# Interface review of a minibinder against a Klebsiella diguanylate cyclase

The target was a diguanylate cyclase from Klebsiella, possibly a single domain of the full protein.

Target sequence: MSKLLCDIDHFKRINDKYGHFQGDLVIQYVAGVLQDQVRRDDIVARTGGEEFALLLSDVGQQQAQLIAKRTRQTIINPGDVSSRVKLPESVTISIGLATTEDPKTV

Starting design, a 79-residue minibinder: SWLLMWVKQPDDRGAQRVIDRFTRRLREAGIRSIRRVEFDVRPDPADGIVVVEIRVLTAARDVVQIFSILREVVHEVNN

Structure prediction before any mutation:
Amino acid sequence: MSKLLCDIDHFKRINDKYGHFQGDLVIQYVAGVLQDQVRRDDIVARTGGEEFALLLSDVGQQQAQLIAKRTRQTIINPGDVSSRVKLPESVTISIGLATTEDPKTV
Amino acid sequence: SWLLMWVKQPDDRGAQRVIDRFTRRLREAGIRSIRRVEFDVRPDPADGIVVVEIRVLTAARDVVQIFSILREVVHEVNN
């Protein structure tokens, strides 16, 4: 099992510059991309104002690193900008990874 | 504070099983800081699956336990 800990880069600055309504759109955008990255046994959670976690069932360290890389790339470049929520500026995220095969490590 | 979680299920029956089991497990855990639990089920545009959105108004100190309960529920529903 692997856990991805995601944080929106510079989120306070986005709220300060554009207001909380635009910050909420950024949250919705990130949540949507994260939901697209997971399967039916996985869980996406918003654990704080700008913090997200992905729990990836039956995913080892190498596969989790690939998922993290793909996730970061999709957040920056969603592929088709016209099909996404219009954001006030480009968004990036920082991802930490923890993998465990021992149930005691969550 | 609000804990928001999203779980994919193949259909409305799977979604309802997650909701029912999670609700039961939360009651059994007796987490006193929980003020509100809300559910929303919506179609995933991608392919006939559904997304269960779960919102729990709770103290930050209980977030990890609530998250772990949902993980166990999803495992049980999917197996």
């Amino acid at each position: 099992m692997s856990k991805l800990l995601c944080d929106i880069d510079h989120f306070k600055r986005i709220n300060d510059k554009y207001g909380h309504f635009q910050g909420d759109l950024v949250i919705q955008y990130v949540a949507g991309v994260l939901q697209d990255q997971v399967r039916r046994d996985d869980i996406v959670a918003r654990t704080g104002g700008e913090e997200f976690a992905l729990l990836l069932s039956d995913v080892g360290q190498q596969q989790a690193q690939l998922i993290a890389k793909r996730t970061r790339q999709t957040i920056i470049n969603p592929g088709d900008v016209s099909s996404r929520v219009k954001l006030p500026e480009s968004v990036t995220i920082s991802i930490g990874l923890a993998t465990t095969e021992d149930p005691k490590t969550v | 504070s609000w804990l928001l979680m999203w779980v994919k299920q193949p259909d409305d029956r799977g979604a309802q099983r997650v909701i029912d089991r999670f609700t039961r497990r939360l009651r059994e855990a007796g987490i006193r800081s929980i003020r509100r639990v809300e559910f929303d089920v919506r179609p995933d545009p991608a392919d006939g699956i559904v997304v269960v959105e779960i919102r729990v108004l709770t103290a930050a100190r209980d977030v990890v336990q609530i998250f772990s309960i949902l993980r166990e529920v999803v495992h049980e529903v999917n197996n």

All structures and outcomes here were computed by a predictive model, and none was measured in a laboratory.

The starting design laid its first strand alongside a target strand, with backbone hydrogen bonds from binder L4 to target R46 and from binder W6 to target V44. Binder L3, M5 and V7 rested against target T47, A45 and I43, respectively. Binder W6 also reached the target helix carrying A31 and Q35, and binder K8 hydrogen-bonded to the target backbone at Q35 and V38.

The binder's second helix supplied the rest. Its F67, L70 and R71 gathered around target I43, while its N78 met the target loop at R40 and D41. Each design below was made from, and compared with, the best so far, called the working design.

## The first strand

The first design, K8M/R42K, replaced the lysine that bonded to the backbone of target Q35 and V38, along with a second-strand arginine that only grazed target Q35. This variant was predicted to be a weaker binder than the working design and was dropped. It could not be placed reliably on the target. Methionine lacks lysine's hydrogen-bond donor, which may explain the loss, although the two edits were not separated.

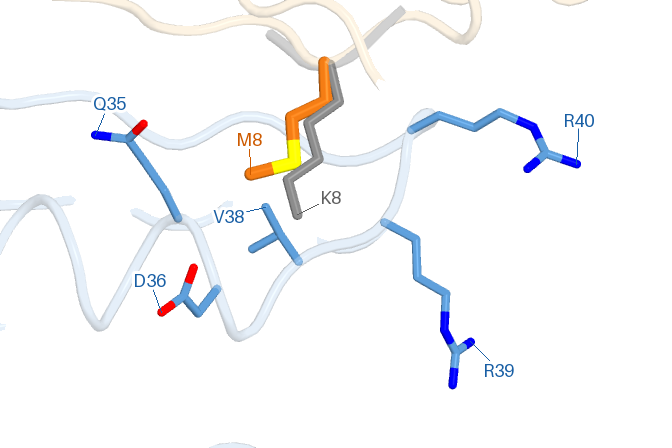
K8M is laid onto the earlier design's pose near target Q35, V38 and R40, with the old side chain gray, the new one orange and target residues blue. The close-ups each come from a single predicted structure, whose polar contacts are dashed; the text goes by what most predictions agree on, which may be fewer bonds.

L4I changed a residue whose contact was a backbone hydrogen bond with target R46. The predicted effect was favorable for binding, and I4 was carried forward. The same hydrogen bond remained, so the contacts did not explain the gain. Isoleucine branches at its beta carbon and generally suits strands, so it may have steadied the binder's pairing edge.

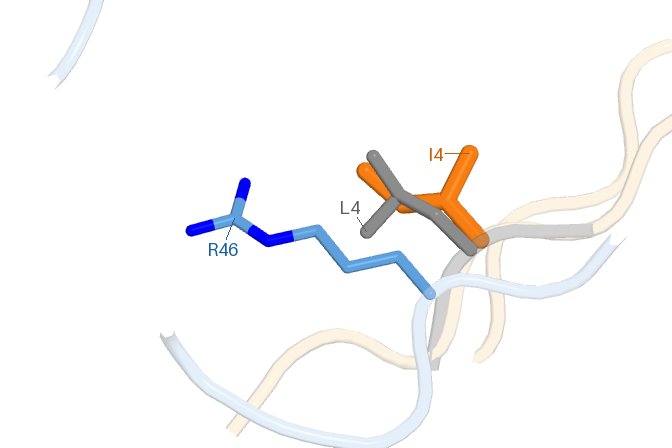
L4I is shown beside target R46.

K8Y put an aromatic ring in place of the lysine that reached the backbone of target Q35 and V38. The edit sharply reduced predicted binding, and K8 stayed. No dependable pose emerged. A flexible lysine can offer its amine to several backbone carbonyls at once, an arrangement that the rigid tyrosine probably could not reproduce.

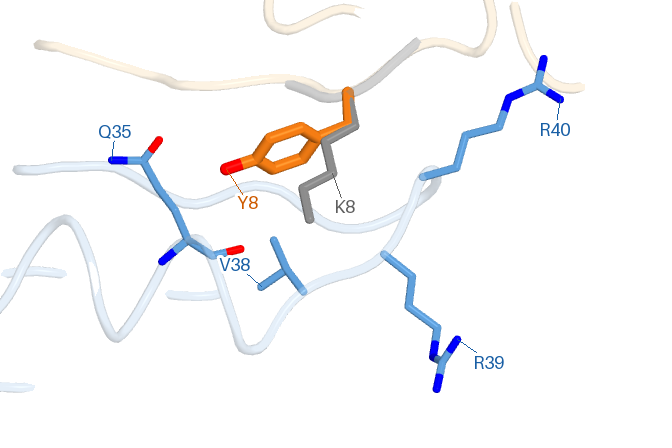
K8Y is overlaid on the earlier design's pose, with target Q35, V38, R39 and R40.

## A binder loop and the middle of the second helix

D47R/R71A changed a loop aspartate that had no consistent target partner and a helix arginine that lay against target I43 and L55. Modelled engagement of the target improved greatly, and both edits entered the working design. Binder R47 formed a salt bridge with target D36, while A71 kept only marginal contact with target I43 and L55. Reversing the loop's charge plausibly suited the acidic D36, and removing the arginine may have spared a hydrophobic patch a charged neighbor. Either or both could have produced the gain.

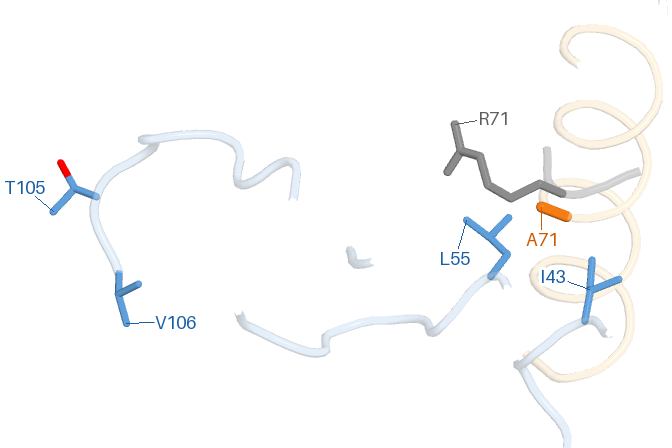
R71A is shown with target I43, L55, T105 and V106.

## The paired strands and the target loop around R40

L3F enlarged the first-strand leucine that rested on target T47. The variant was predicted to bind more weakly than the working design, so L3 was retained. F3 still touched T47, while binder F67 gained contact with target T47 and lost it with target I43. The added ring may have shifted how the neighboring helix sat without finding a new partner of its own.

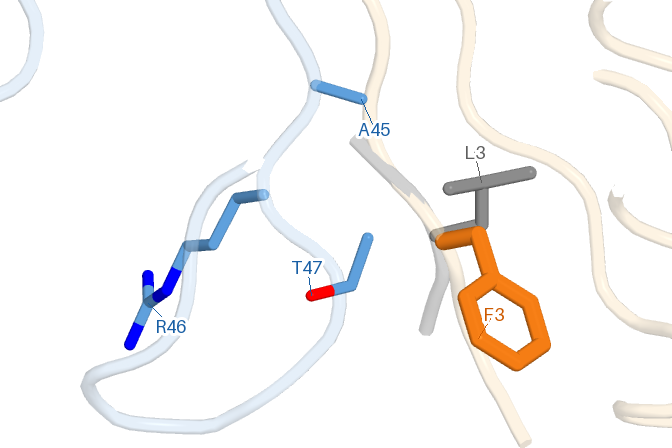
L3F is shown near target A45, R46 and T47.

I4D/N78W altered two separate sites. Binder I4 had paired with the backbone of target R46, and binder N78 had lain against target R40, hydrogen-bonding to its backbone and to target D41. The computed effect was strongly unfavorable for binding, and neither edit was kept. D4 preserved the pairing and added a salt bridge to R46. W78 kept the bond to R40 and touched both loop residues, but lost the hydrogen bond to D41. That loss, or aspartate's poor fit to strands, may have outweighed the new charge pair.

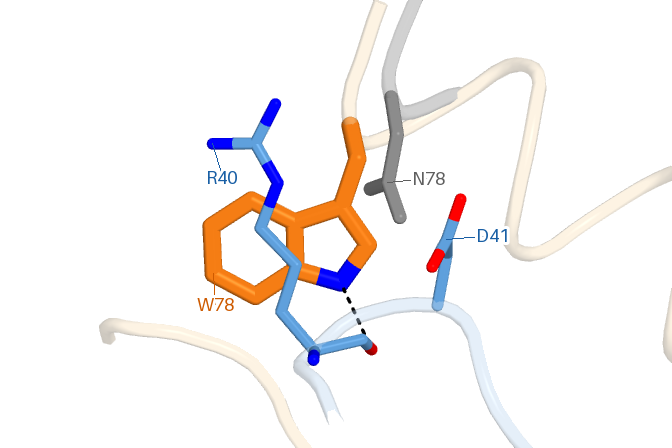
N78W is shown beside target R40 and D41.

W6Y/N78D replaced the tryptophan that contacted target Q35, V44, A45 and R46, together with the asparagine bonded to target R40 and D41. The pair greatly reduced expected binding and was set aside. The variant's position on the target was uncertain. Tyrosine offers less surface than tryptophan, and aspartate would put a negative charge beside target D41 while giving up the amide donor. This design alone could not apportion the loss.

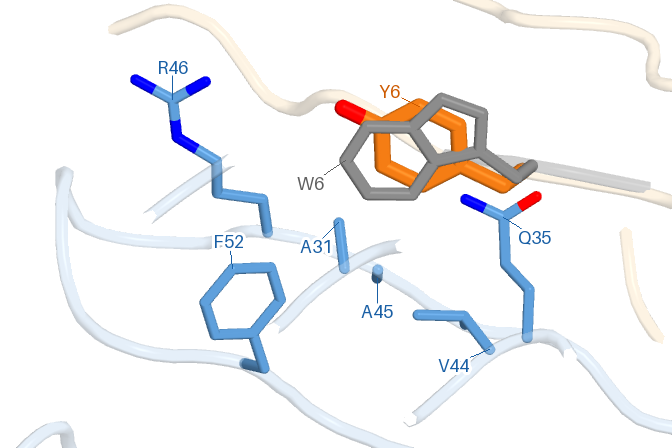
W6Y is shown among target A31, Q35, V44, A45, R46 and F52.

P10Q exchanged a binder loop proline that just brushed target R40. Predicted target engagement was comparable to that of the working design, which kept P10. Glutamine made similarly faint contact with R40, suggesting that neither side chain contributed much at this edge of the interface.

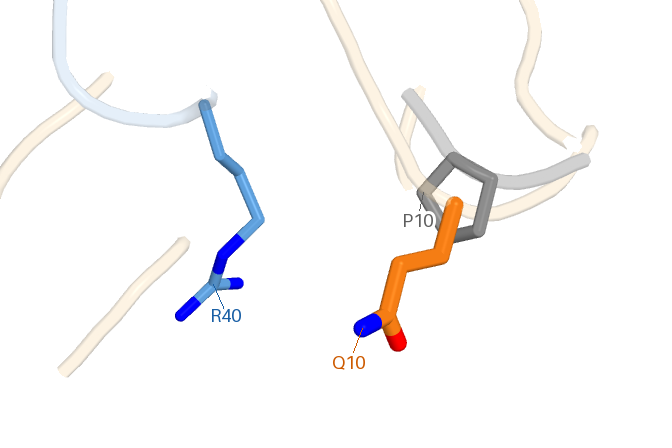
P10Q is shown next to target R40.

## Between the target's helix and strand

I4Q/W6H changed both binder residues that paired with the target strand, I4 at target R46 and W6 at target V44. The tryptophan had also touched target Q35, A45 and R46. This variant was predicted to be a far weaker binder and was not pursued. It gave no trustworthy pose from which to read contacts. Histidine is smaller and more polar than tryptophan, and glutamine lacks beta branching, so packing and strand stability could both have suffered.

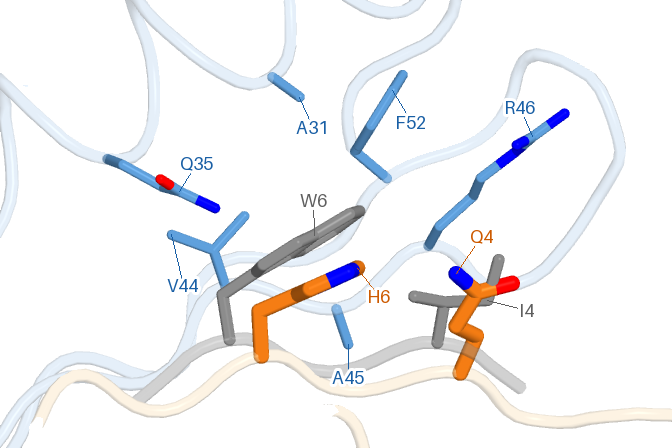
I4Q/W6H is shown with target residues including Q35, V44, R46 and F52.

W6Y was then made alone, replacing the indole that lay across target Q35, V44, A45 and R46. Its modelled effect on binding was highly unfavorable, and W6 remained. Y6 held the backbone hydrogen bond to V44 and still touched Q35 and V44, but no longer packed against A45 or R46. An aromatic ring was apparently not enough without the breadth of the indole. This edit could by itself have accounted for the large loss with W6Y/N78D, leaving the effect of N78D unresolved.

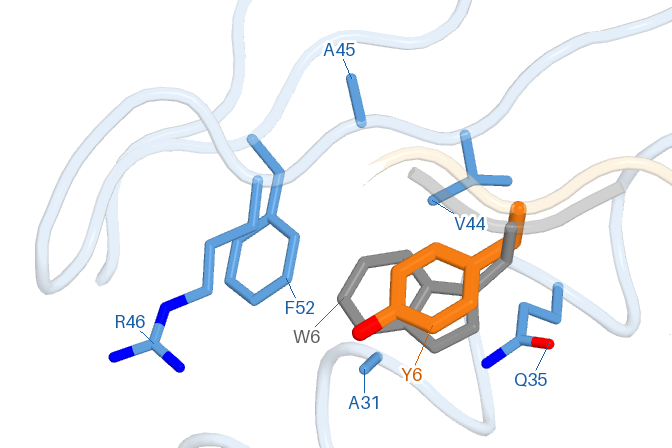
W6Y is drawn with target A31, Q35, V44, A45, R46 and F52.

W6N/V51H replaced the same tryptophan, spanning target Q35 and V44 to R46, and a third-strand valine at the fringe of target Q35. Together the edits cut predicted binding severely and were discarded. The model could not settle on a placement. A small polar asparagine would probably leave much of the tryptophan's footprint uncovered, though a contribution from V51H could not be excluded.

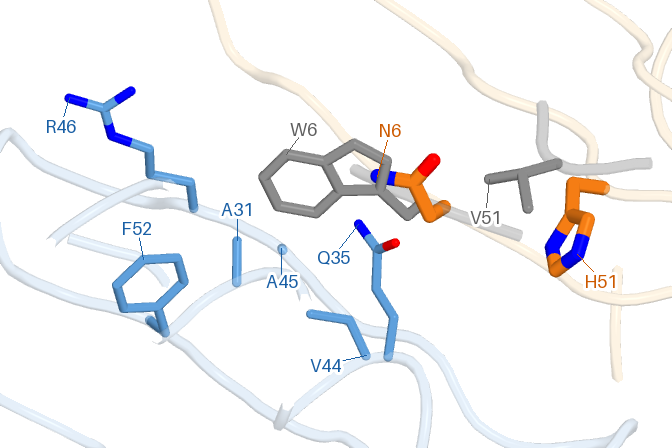
W6N/V51H is shown with target residues including A31, Q35, V44 and F52.

## The surface around target I43 and A45

M5E/N78V removed a methionine that sat on target A45 and the asparagine that bonded to target R40 and D41. Computed target engagement fell far below that of the working design, which was left unchanged. No reliable bound arrangement was found. Glutamate would bring charge onto a nonpolar surface, and valine cannot form side-chain hydrogen bonds, so each edit was a plausible cause.

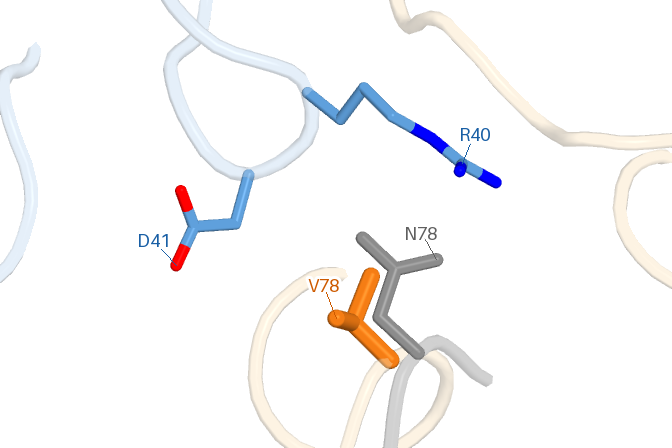
N78V is shown near target R40 and D41.

V74L lengthened a second-helix residue that touched target D41 and I43. The variant was predicted to be a stronger binder and became the working design. L74 contacted I43 without D41. Binder M5 also gained contact with target I43, while binder F67 lost it. Leucine suits helices better than valine does, and its longer reach may have improved the hydrophobic fit around I43.

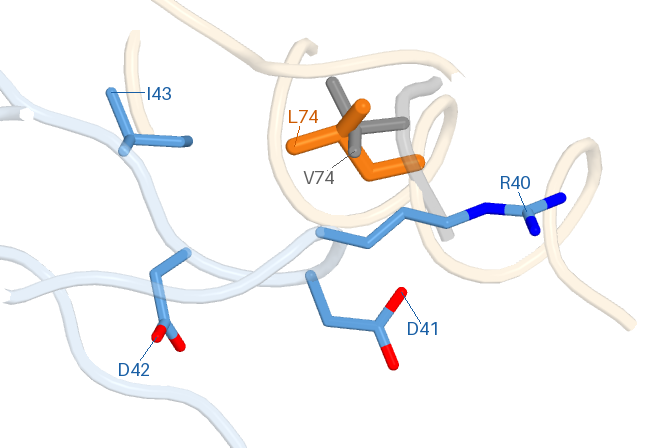
V74L is shown with target R40, D41, D42 and I43.

W6V shortened the tryptophan, which in this working design contacted target A31, Q35, V44, A45, R46 and F52. The predicted effect was very unfavorable for binding, and the edit was dropped. The pose was too uncertain to interpret. Valine is hydrophobic and well suited to strands, so the loss suggested that this site depended on the size and shape of tryptophan, in keeping with the earlier replacements.

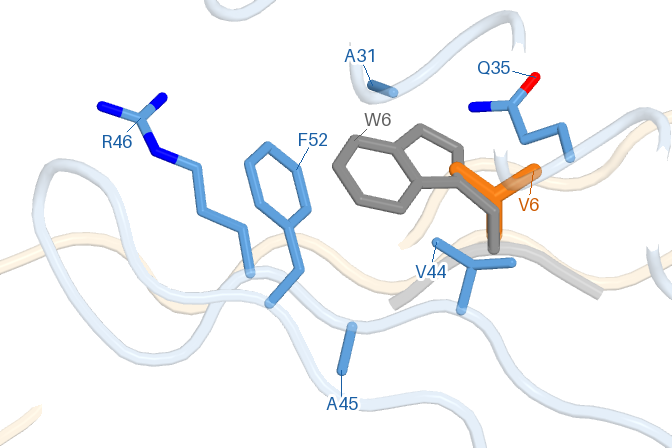
W6V is shown among target A31, Q35, V44, A45, R46 and F52.

L74F placed a ring where leucine had rested on target I43. The edit reduced modelled binding, so L74 stayed. F74 touched target D41 and I43, and contacts shifted elsewhere. Binder K8, V63 and F67 gained target R40, T47 and I43, respectively, while binder M5 and L70 lost I43 and binder F67 lost target L55. The ring may have been bulky enough to displace its neighbors, making leucine the best fit of the three residues tried.

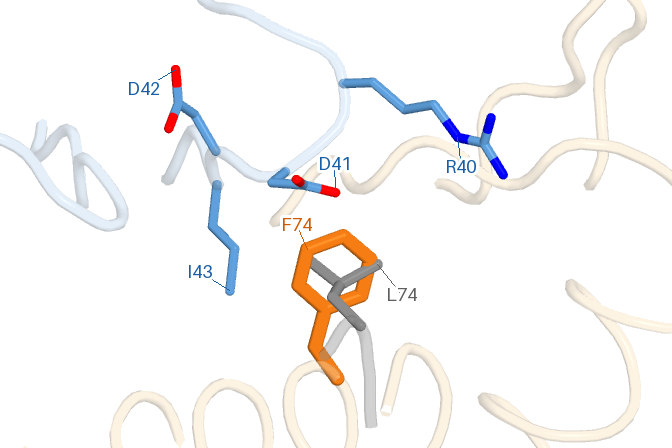
L74F is shown beside target R40, D41, D42 and I43.

## The flanks of the paired strands

I4V/F67L trimmed the isoleucine that both paired with and leaned on target R46, and the helix phenylalanine that covered target A45, T47 and L55. Predicted target engagement improved, and both edits were carried forward. V4 kept the backbone hydrogen bond but no longer packed against R46. L67 met target V106 in place of the phenylalanine's partners, and binder M5 lost contact with target I43. Valine preserved beta branching, while leucine may have let the helix settle toward V106. Neither edit was tested alone.

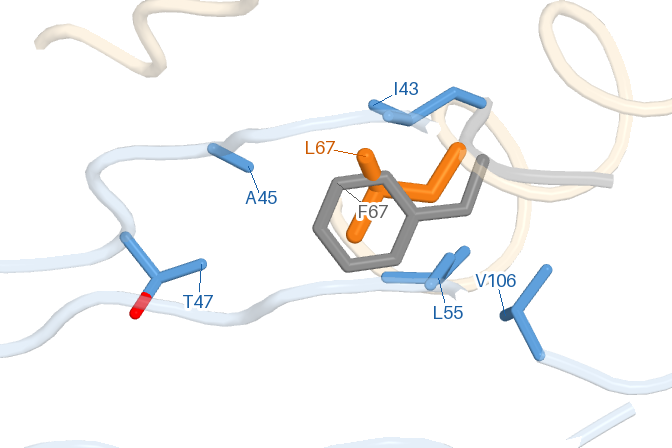
F67L is shown with target I43, A45, T47, L55 and V106.

K8Y/V77Q replaced the lysine that lay against target V38 and bonded to the backbone of target Q35 and V38, plus a helix valine that skimmed target R40. The variant was expected to bind far more weakly than the working design and was not kept. Y8 touched Q35 and V38 without those hydrogen bonds, and Q77 found no lasting partner. Binder R47 gained a bond to the backbone of target Q35, but binder W6 lost target A31, L67 lost target V106, and N78 lost its bond to the backbone of target R40. Since K8Y alone had caused a large predicted loss, it was the likelier cause here.

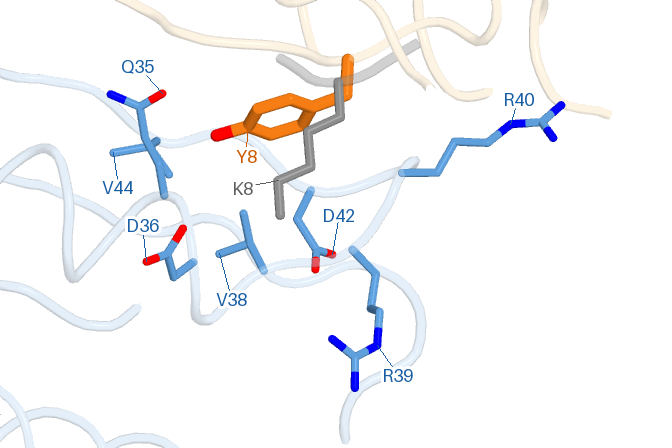
K8Y is shown with target residues including Q35, D36, V38 and R40.

## The whole interface

The best design overall came from I4V/F67L and differed from the start by L4V/D47R/F67L/R71A/V74L. It was predicted to bind far better than the starting design, and its interface was modelled with confidence.

Final sequence: SWLVMWVKQPDDRGAQRVIDRFTRRLREAGIRSIRRVEFDVRPDPARGIVVVEIRVLTAARDVVQILSILAEVLHEVNN

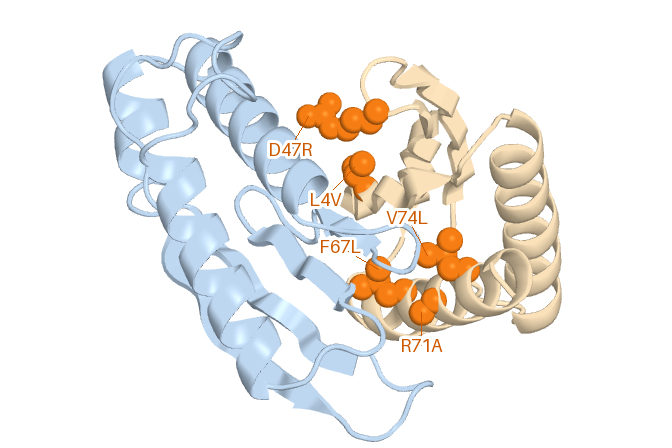
The final complex is shown with the target pale blue, the binder pale orange and the side chains that differ from the start as orange spheres.

In this complex the second helix also reached the end of the target chain. Binder V64 and L67 lay against target V106, binder E72 touched target K104, and binder S68 hydrogen-bonded to that lysine's backbone. Binder R17 sat close to the like-charged target R40, a possible repulsion that no edit examined.

The predictions favored a binder strand paired with target V44 and R46, carrying tryptophan at position 6 and lysine at position 8. Every design that replaced either fared worse, with the clearest evidence from the single edits W6Y, W6V and K8Y. Along that strand, they preferred leucine to phenylalanine at position 3, and the better designs had beta-branched isoleucine or valine at position 4.

On the binder's second helix, the predictions favored leucine at position 74 against target I43 over both valine and phenylalanine. Leucine at 67, alanine at 71 and a loop arginine at 47 facing target D36 were supported only as parts of paired edits. Paired edits likewise argued for keeping a hydrophobic M5 and a hydrogen-bonding N78. The changes to avoid, by these predictions, were a smaller side chain at 6, loss of the amine at 8, aromatic bulk at 3 or 74 and, less certainly, polar or acidic residues at 4 and 5.